Student: The target is the HK97-gp10 family putative phage morphogenesis protein from Azorhizobium sp. AG788: MALKGTDRLTRKMRRMPPEVRAQAQEDVLKGAQDVAETARQLVRSRTGRLKRSIGAVAGDAPATRATQALRGGGRKGLKTDTDAIYATAYAGDDDAYYAGWVENGTAPHKQGGKFKGTHHPGTAAQPFFFPAFRANKKRAKSRIARGIRKAIKKAAQG

The starting minibinder is: QSDDEAADALLSAAERAARRGSASPPPDVEPPSGGEVRVFISYSFLADLIEFFLKQLAEEHGSEKARKALKAFRRWKRELQ

Predicted complex (target, then binder):
Amino acid sequence: MALKGTDRLTRKMRRMPPEVRAQAQEDVLKGAQDVAETARQLVRSRTGRLKRSIGAVAGDAPATRATQALRGGGRKGLKTDTDAIYATAYAGDDDAYYAGWVENGTAPHKQGGKFKGTHHPGTAAQPFFFPAFRANKKRAKSRIARGIRKAIKKAAQG
Amino acid sequence: QSDDEAADALLSAAERAARRGSASPPPDVEPPSGGEVRVFISYSFLADLIEFFLKQLAEEHGSEKARKALKAFRRWKRELQ
């Protein structure tokens, strides 16, 4: 009888990484969704174009005009070689390609090699993603840790 | 909930250990870059976290079954590397 209980526990432990991995996938996506929802609430969008372009997805963000433009010039800010479970909150699409400029303003960037090199005074930033990130960072991290603990505890009980 | 408190405490401890360079990076949310924010957990940290919680369960139960499960998981974890 004790041998049968041990066998069941051993089999559950061999399966635990896949079940815990699935829970982690759910929790990272939920974290990205919370960032996106907060960003949608904060963004000032009279037409709704930018607001509708804000979303979240498991893995990489969709290839939109905004993300494509930034990937061409700003891919260094992404951790593309991470062996990780991840999800991405994003803003921008073909209609709202200007999301990054709204966030940061139109002041000259380090990568502002627009062939001119002249000083451009820019426009004021209207951040919506940075506040959304700040508002949700701690909760997202806690959700992941809490979810994994619960999944492990449940598997070990069963 | 008390389970939530335990998980939060573990996260805090893991963050301190990672800053010392003695543990895998914990789950995080990257700062916005180019209109994107990434939420992630590395596979190496996930494996460390599973081992840590199994160790806690083994200690709480005080049973050879829990210790055997931990040993099997540690072997499994090494084989992934």

Tutor: Every structure and binding effect discussed here comes from prediction, not laboratory measurement.

Student: Binder Pro31, in a loop, rests on target Phe133. What is the predicted effect of P31E on binding?

Tutor: Neutral. Glutamate still touches that residue and reaches target Phe130 too, so its carbon stem may substitute for the proline ring. The parent sequence stays.

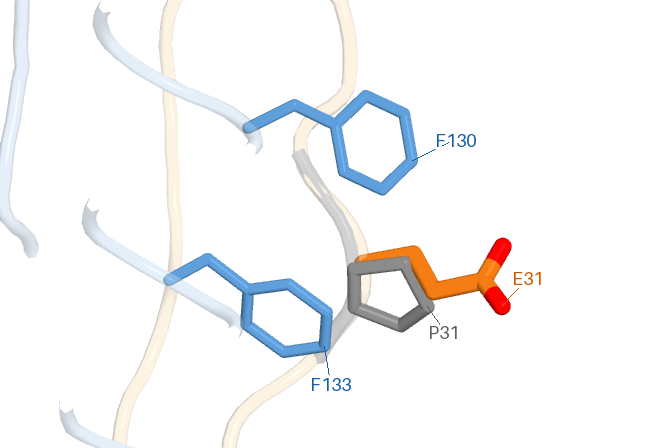
P31E beside target Phe130 and Phe133, with the old side chain gray, the new one orange and target residues blue. The close-ups each come from a single predicted structure, whose polar contacts are dashed; the text goes by what most predictions agree on, which may be fewer bonds.

Student: In the binder's first helix, Asp8 bonds with target Ser142 and Arg146; in its second, Leu49 touches target Ile148. Is D8S+L49A a predicted upgrade?

Tutor: No, a large downgrade, with no reliable docking. It removes both a charge and hydrophobic bulk, and either could matter.

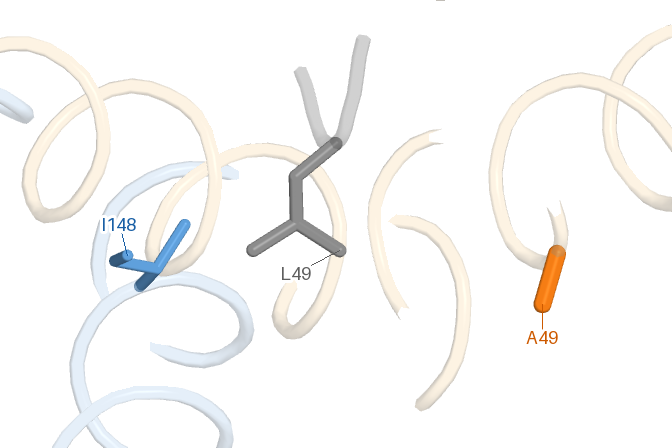
L49A overlaid on the parent's pose, near target Ile148.

Student: Binder Tyr43, in the second helix, lies against target Arg21, Asp83, Ala84 and Ile85. Evaluate Y43R: is the modelled binder better, worse or equivalent?

Tutor: Worse. Arginine forms a salt bridge with target Asp83, but loses the backbone hydrogen bond to it and the packing on target Arg21 and Ala84. The broad ring apparently fits better.

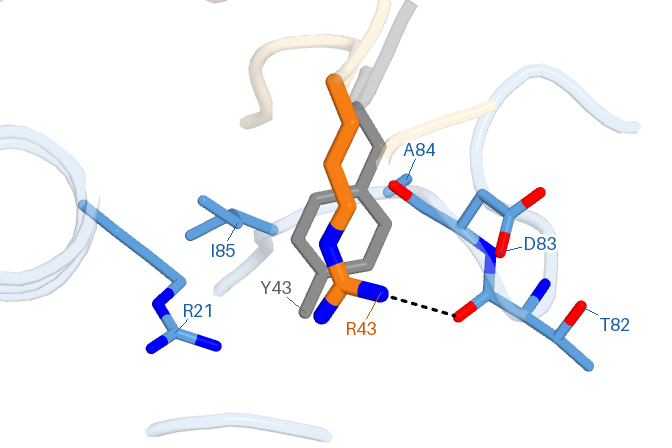
Y43R among target Arg21, Thr82, Asp83, Ala84 and Ile85.

Student: The binder's second strand pairs with a target strand, setting its Val37 against target Val35, Phe129 and Phe133, and its Val39 against target Val28 and Ala32. True or false: V37I+V39R costs predicted binding.

Tutor: True, heavily; no dependable complex emerges. Burying arginine among hydrophobic residues is the likelier problem, though isoleucine is not tested alone.

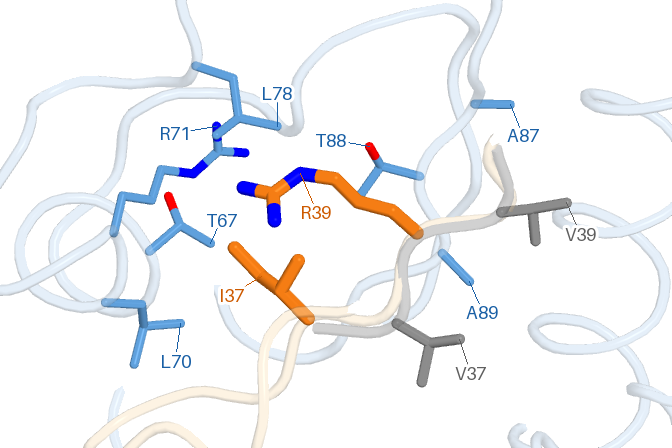
V37I+V39R with target Leu70, Arg71, Leu78 and Ala87 to Ala89.

Student: Binder Pro27, in the first strand, touches target Ile144. How is P27L predicted to fare against the parent sequence?

Tutor: It fares better, and becomes the parent sequence. Leucine keeps that contact and adds target Lys141, probably covering more nonpolar surface with its longer reach.

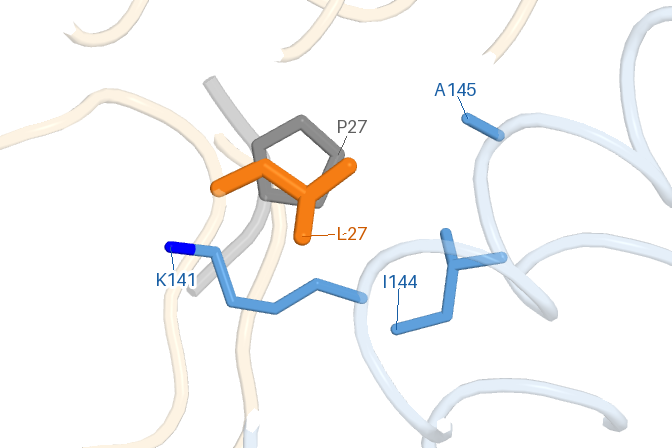
P27L beside target Lys141, Ile144 and Ala145.

Student: Binder Glu15, in the first helix, pairs with target Lys141, while binder Leu57, in the second, contacts target Ile152 and Lys153. What is the predicted effect of E15Y+L57Y?

Tutor: Neutral, so neither is kept. Binder Tyr15 gives up the salt bridge, and Tyr57 trades target Ile152 for Ala156 and Gln157. Gains and losses may cancel.

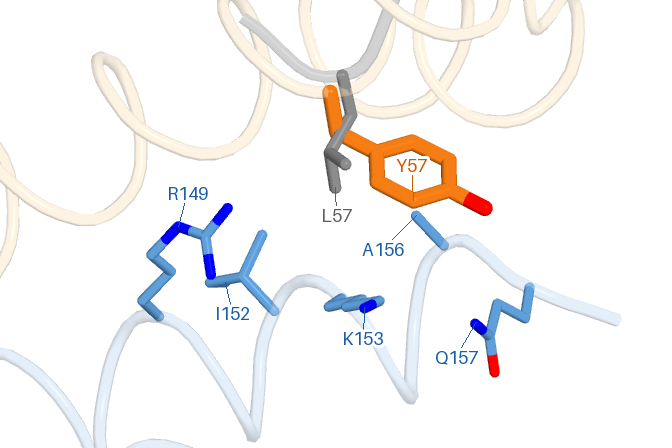
L57Y near target Ile152, Lys153, Ala156 and Gln157.

Student: Binder Glu30, in a loop, grazes target Phe133, and binder Leu46, in the second helix, meets target Met16 and Ile148. Is E30M+L46T an expected upgrade?

Tutor: No, a steep downgrade without a trustworthy binding mode. Short, polar threonine may leave a hydrophobic gap, but methionine could share the blame.

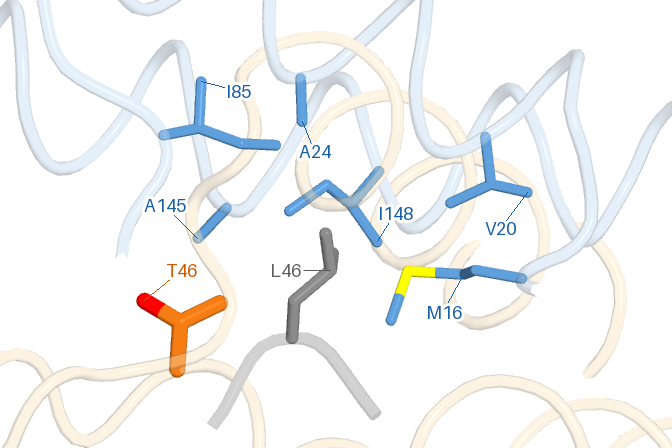
L46T superimposed on the parent's pose, near target Met16, Val20 and Ile148.

Student: Binder Val39 faces target Val28 and Ala32, and binder Phe53, in the second helix, covers target Ile148, Arg149 and Ile152. Is V39F+F53V predicted to be better, worse or equivalent?

Tutor: Much worse. Binder Phe39 adds target Gly31, Val35 and Ala140, while Val53 loses target Ile148. Crowding at one site or underfilling at the other could explain it.

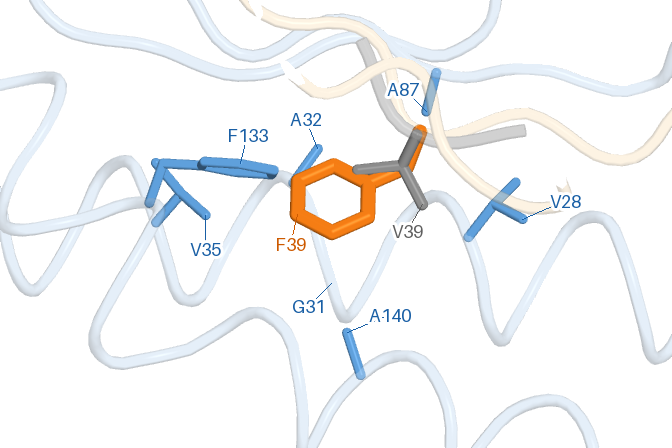
V39F among target Val28, Gly31, Ala32, Val35 and Ala140.

Student: Binder Pro25, in a loop, has no stable target contact, and binder Leu49 touches target Ile148. True or false: P25L+L49A costs predicted binding.

Tutor: False; it gains, and both mutations enter the parent sequence. Binder Leu25 only brushes target Lys141 and Ala49 has no stable contact, which explains little, though binder Leu11 and Leu57 pick up target Ala145 and Arg149, respectively. Tolerance of L49A here casts suspicion on D8S earlier, although the background differs.

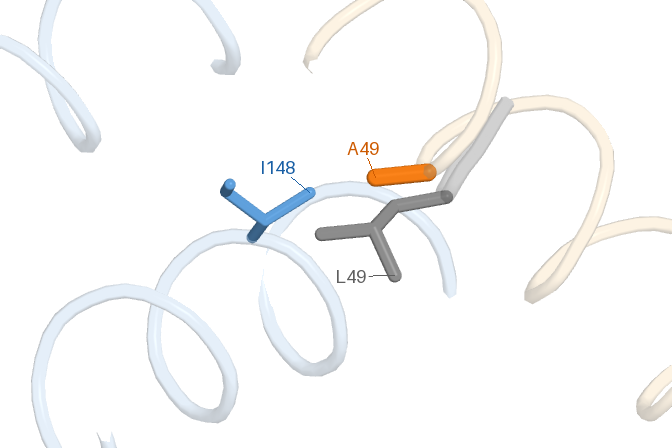
L49A beside target Ile148.

Student: Binder Phe53 and Leu57 together cover target Ile148, Arg149, Ile152 and Lys153. How does F53Q+L57I fare in the predictions?

Tutor: Far worse. Binder Gln53 hydrogen-bonds to target Arg149 but loses target Ile148, and binder Ile57 loses target Arg149. A polar bond seems poor compensation for lost packing.

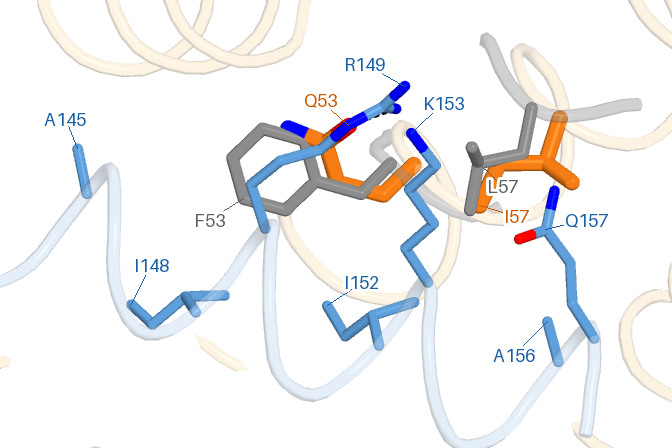
F53Q+L57I facing target Ile148, Arg149, Ile152 and Lys153.

Student: In the binder's first helix, Ala7 sits against target Ala145 and Arg146, and Leu11 against target Lys141 and Ala145. What is the predicted effect of A7Q+L11F?

Tutor: Strongly negative. Binder Phe11 retains leucine's partners, but Gln7 leaves alanine's and hydrogen-bonds to target Ser142. The closely packed helices may lack room for added bulk.

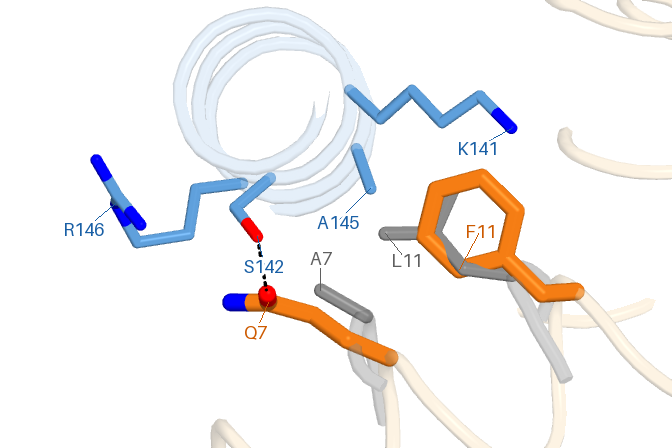
A7Q+L11F against target Lys141, Ser142, Ala145 and Arg146.

Student: Binder Glu15 now only skims target Lys141, and the binder's terminal Gln81 has no regular partner. Is E15L+Q81R a predicted upgrade?

Tutor: No, a large downgrade. Binder Leu15 makes no lasting contact, Arg81 grazes target Arg8, and salt bridges elsewhere to target Lys141 and Lys153 disappear. Making the binder more positive may be unhelpful against this basic surface, but the local contacts hardly explain such a drop.

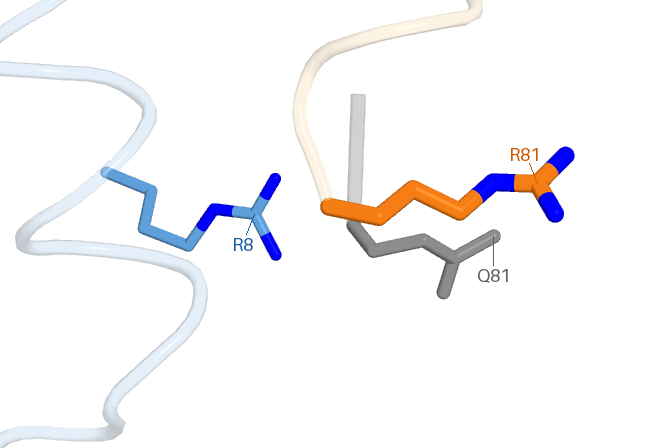
Q81R near target Arg8.

Student: Binder Leu11 lies on target Lys141 and Ala145, while binder Glu79, in the third helix, has no steady partner. Evaluate L11R+E79Q: predicted better, worse or equivalent?

Tutor: Worse. Binder Arg11 hydrogen-bonds to target Ser142, but loses target Ala145 and approaches target Lys138. Repulsion is plausible, though Gln79, still without a partner, also removes a negative charge.

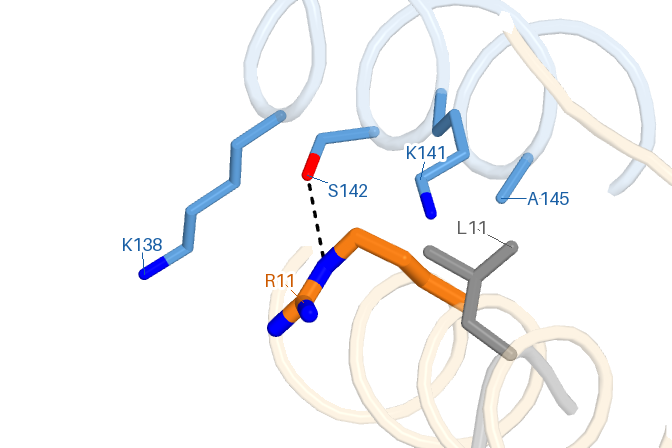
L11R among target Lys138, Lys141, Ser142 and Ala145.

Student: Binder Asp3, in the first helix, forms salt bridges with target Arg149 and Lys153, and binder Phe53 covers target Ile148, Arg149 and Ile152. True or false: D3E+F53L costs predicted binding.

Tutor: True, a great deal, and the placement becomes unreliable. Every mutant replacing binder Phe53 does badly, suggesting the ring matters, but each carries another mutation.

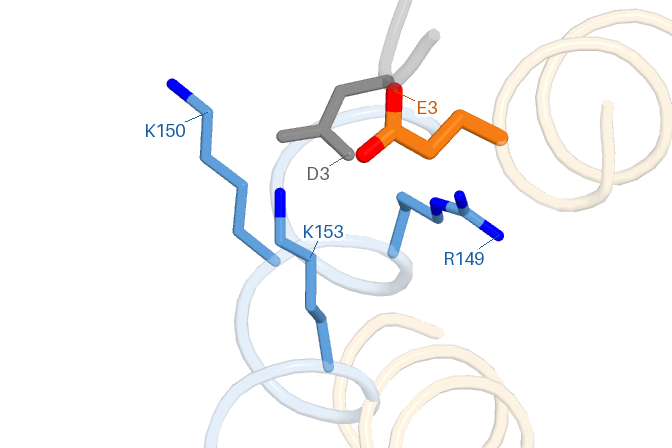
D3E mapped onto the parent's pose, near target Arg149, Lys150 and Lys153.

Student: Binder Val29, in the first strand, touches target Phe133 and Lys137. How is V29A expected to fare?

Tutor: It fares worse. Alanine loses target Lys137, and binder Pro31 and Val37 also lose packing. Valine's branches probably support this whole patch.

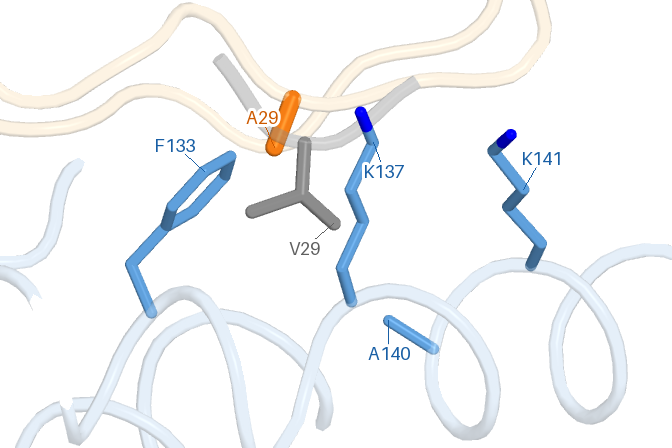
V29A beside target Phe133 and Lys137.

Student: Starting again from binder Val29, on target Phe133 and Lys137, and the unengaged binder Gln81, what is the predicted effect of V29Y+Q81Y?

Tutor: Strongly negative. Binder Tyr29 also loses target Lys137, nearby packing thins, and Tyr81 finds no partner. Alongside V29A, this suggests that fit matters more than size, though Q81Y may contribute.

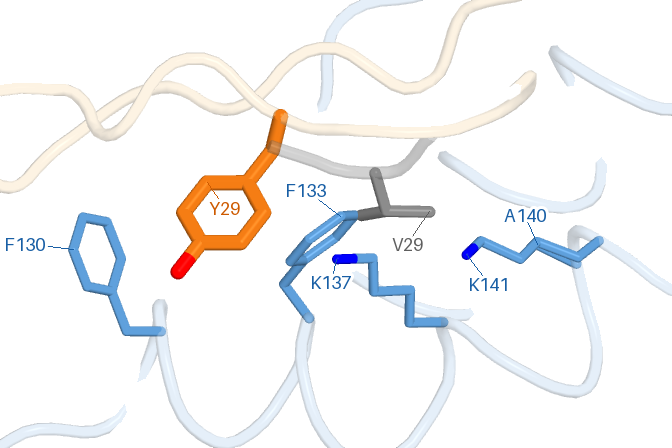
V29Y near target Phe130, Phe133 and Lys137.

Student: In the binder's third helix, Lys65 brushes target Ala156, Gln157 and Gly158, and Ala69 has no stable contact in this parent. Is K65R+A69L a predicted upgrade?

Tutor: Yes, and both are kept. Binder Leu69 reaches target Met13 and Ala156. Binder Arg65 settles against the target's last residues and hydrogen-bonds to the backbone of target Gly158, despite nearby target Arg8 and Lys12. Either or both may help anchor this helix.

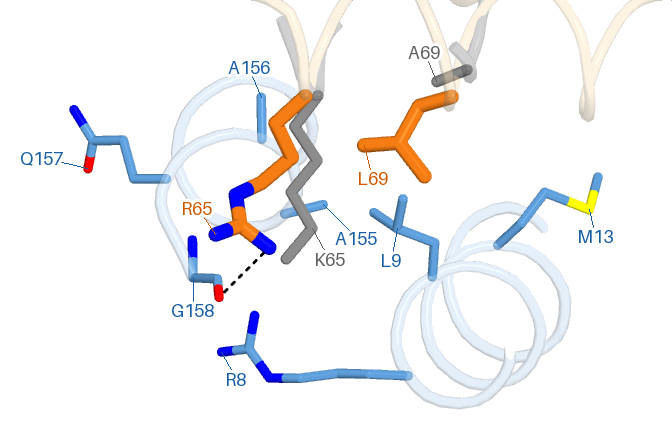
K65R+A69L near target Arg8, Met13, Ala156, Gln157 and Gly158.

Student: Which design is best overall?

Tutor: That mutant, carrying P25L+P27L+L49A+K65R+A69L. It is predicted to bind far better than the start, with a confidently modelled interface: QSDDEAADALLSAAERAARRGSASLPLDVEPPSGGEVRVFISYSFLADAIEFFLKQLAEEHGSERARKLLKAFRRWKRELQ

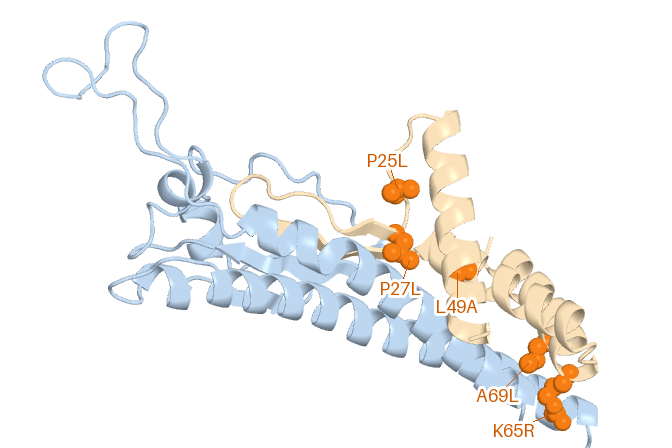
The final complex, with the target pale blue, the binder pale orange and the changed side chains as orange spheres.

Student: What does this target want from a binder?

Tutor: The predictions favor a strand, binder residues 35 to 41, paired with target residues 85 to 91. Compact hydrophobic side chains suit binder positions 29, 37 and 39, and leucine at 27 covers target Lys141 and Ile144.

In the binder's helices, they favor small Ala7, nonpolar Leu11 and Leu46, and aromatic Tyr43 and Phe53. Binder Leu69 and Arg65 together extend the interface over target Met13 and the target's C-terminus. Acidic binder residues 3, 4 and 28 meet the target's lysines and arginines, while binder positions 31 and 49 tolerate some change.

They argue against shrinking the hydrophobic anchors, crowding snug sites, swapping packing for polar bonds, and adding positive charge at binder positions 11, 39 or 43. Apart from positions 27, 29, 31 and 43, the mutational evidence comes from paired changes, so those assignments remain tentative.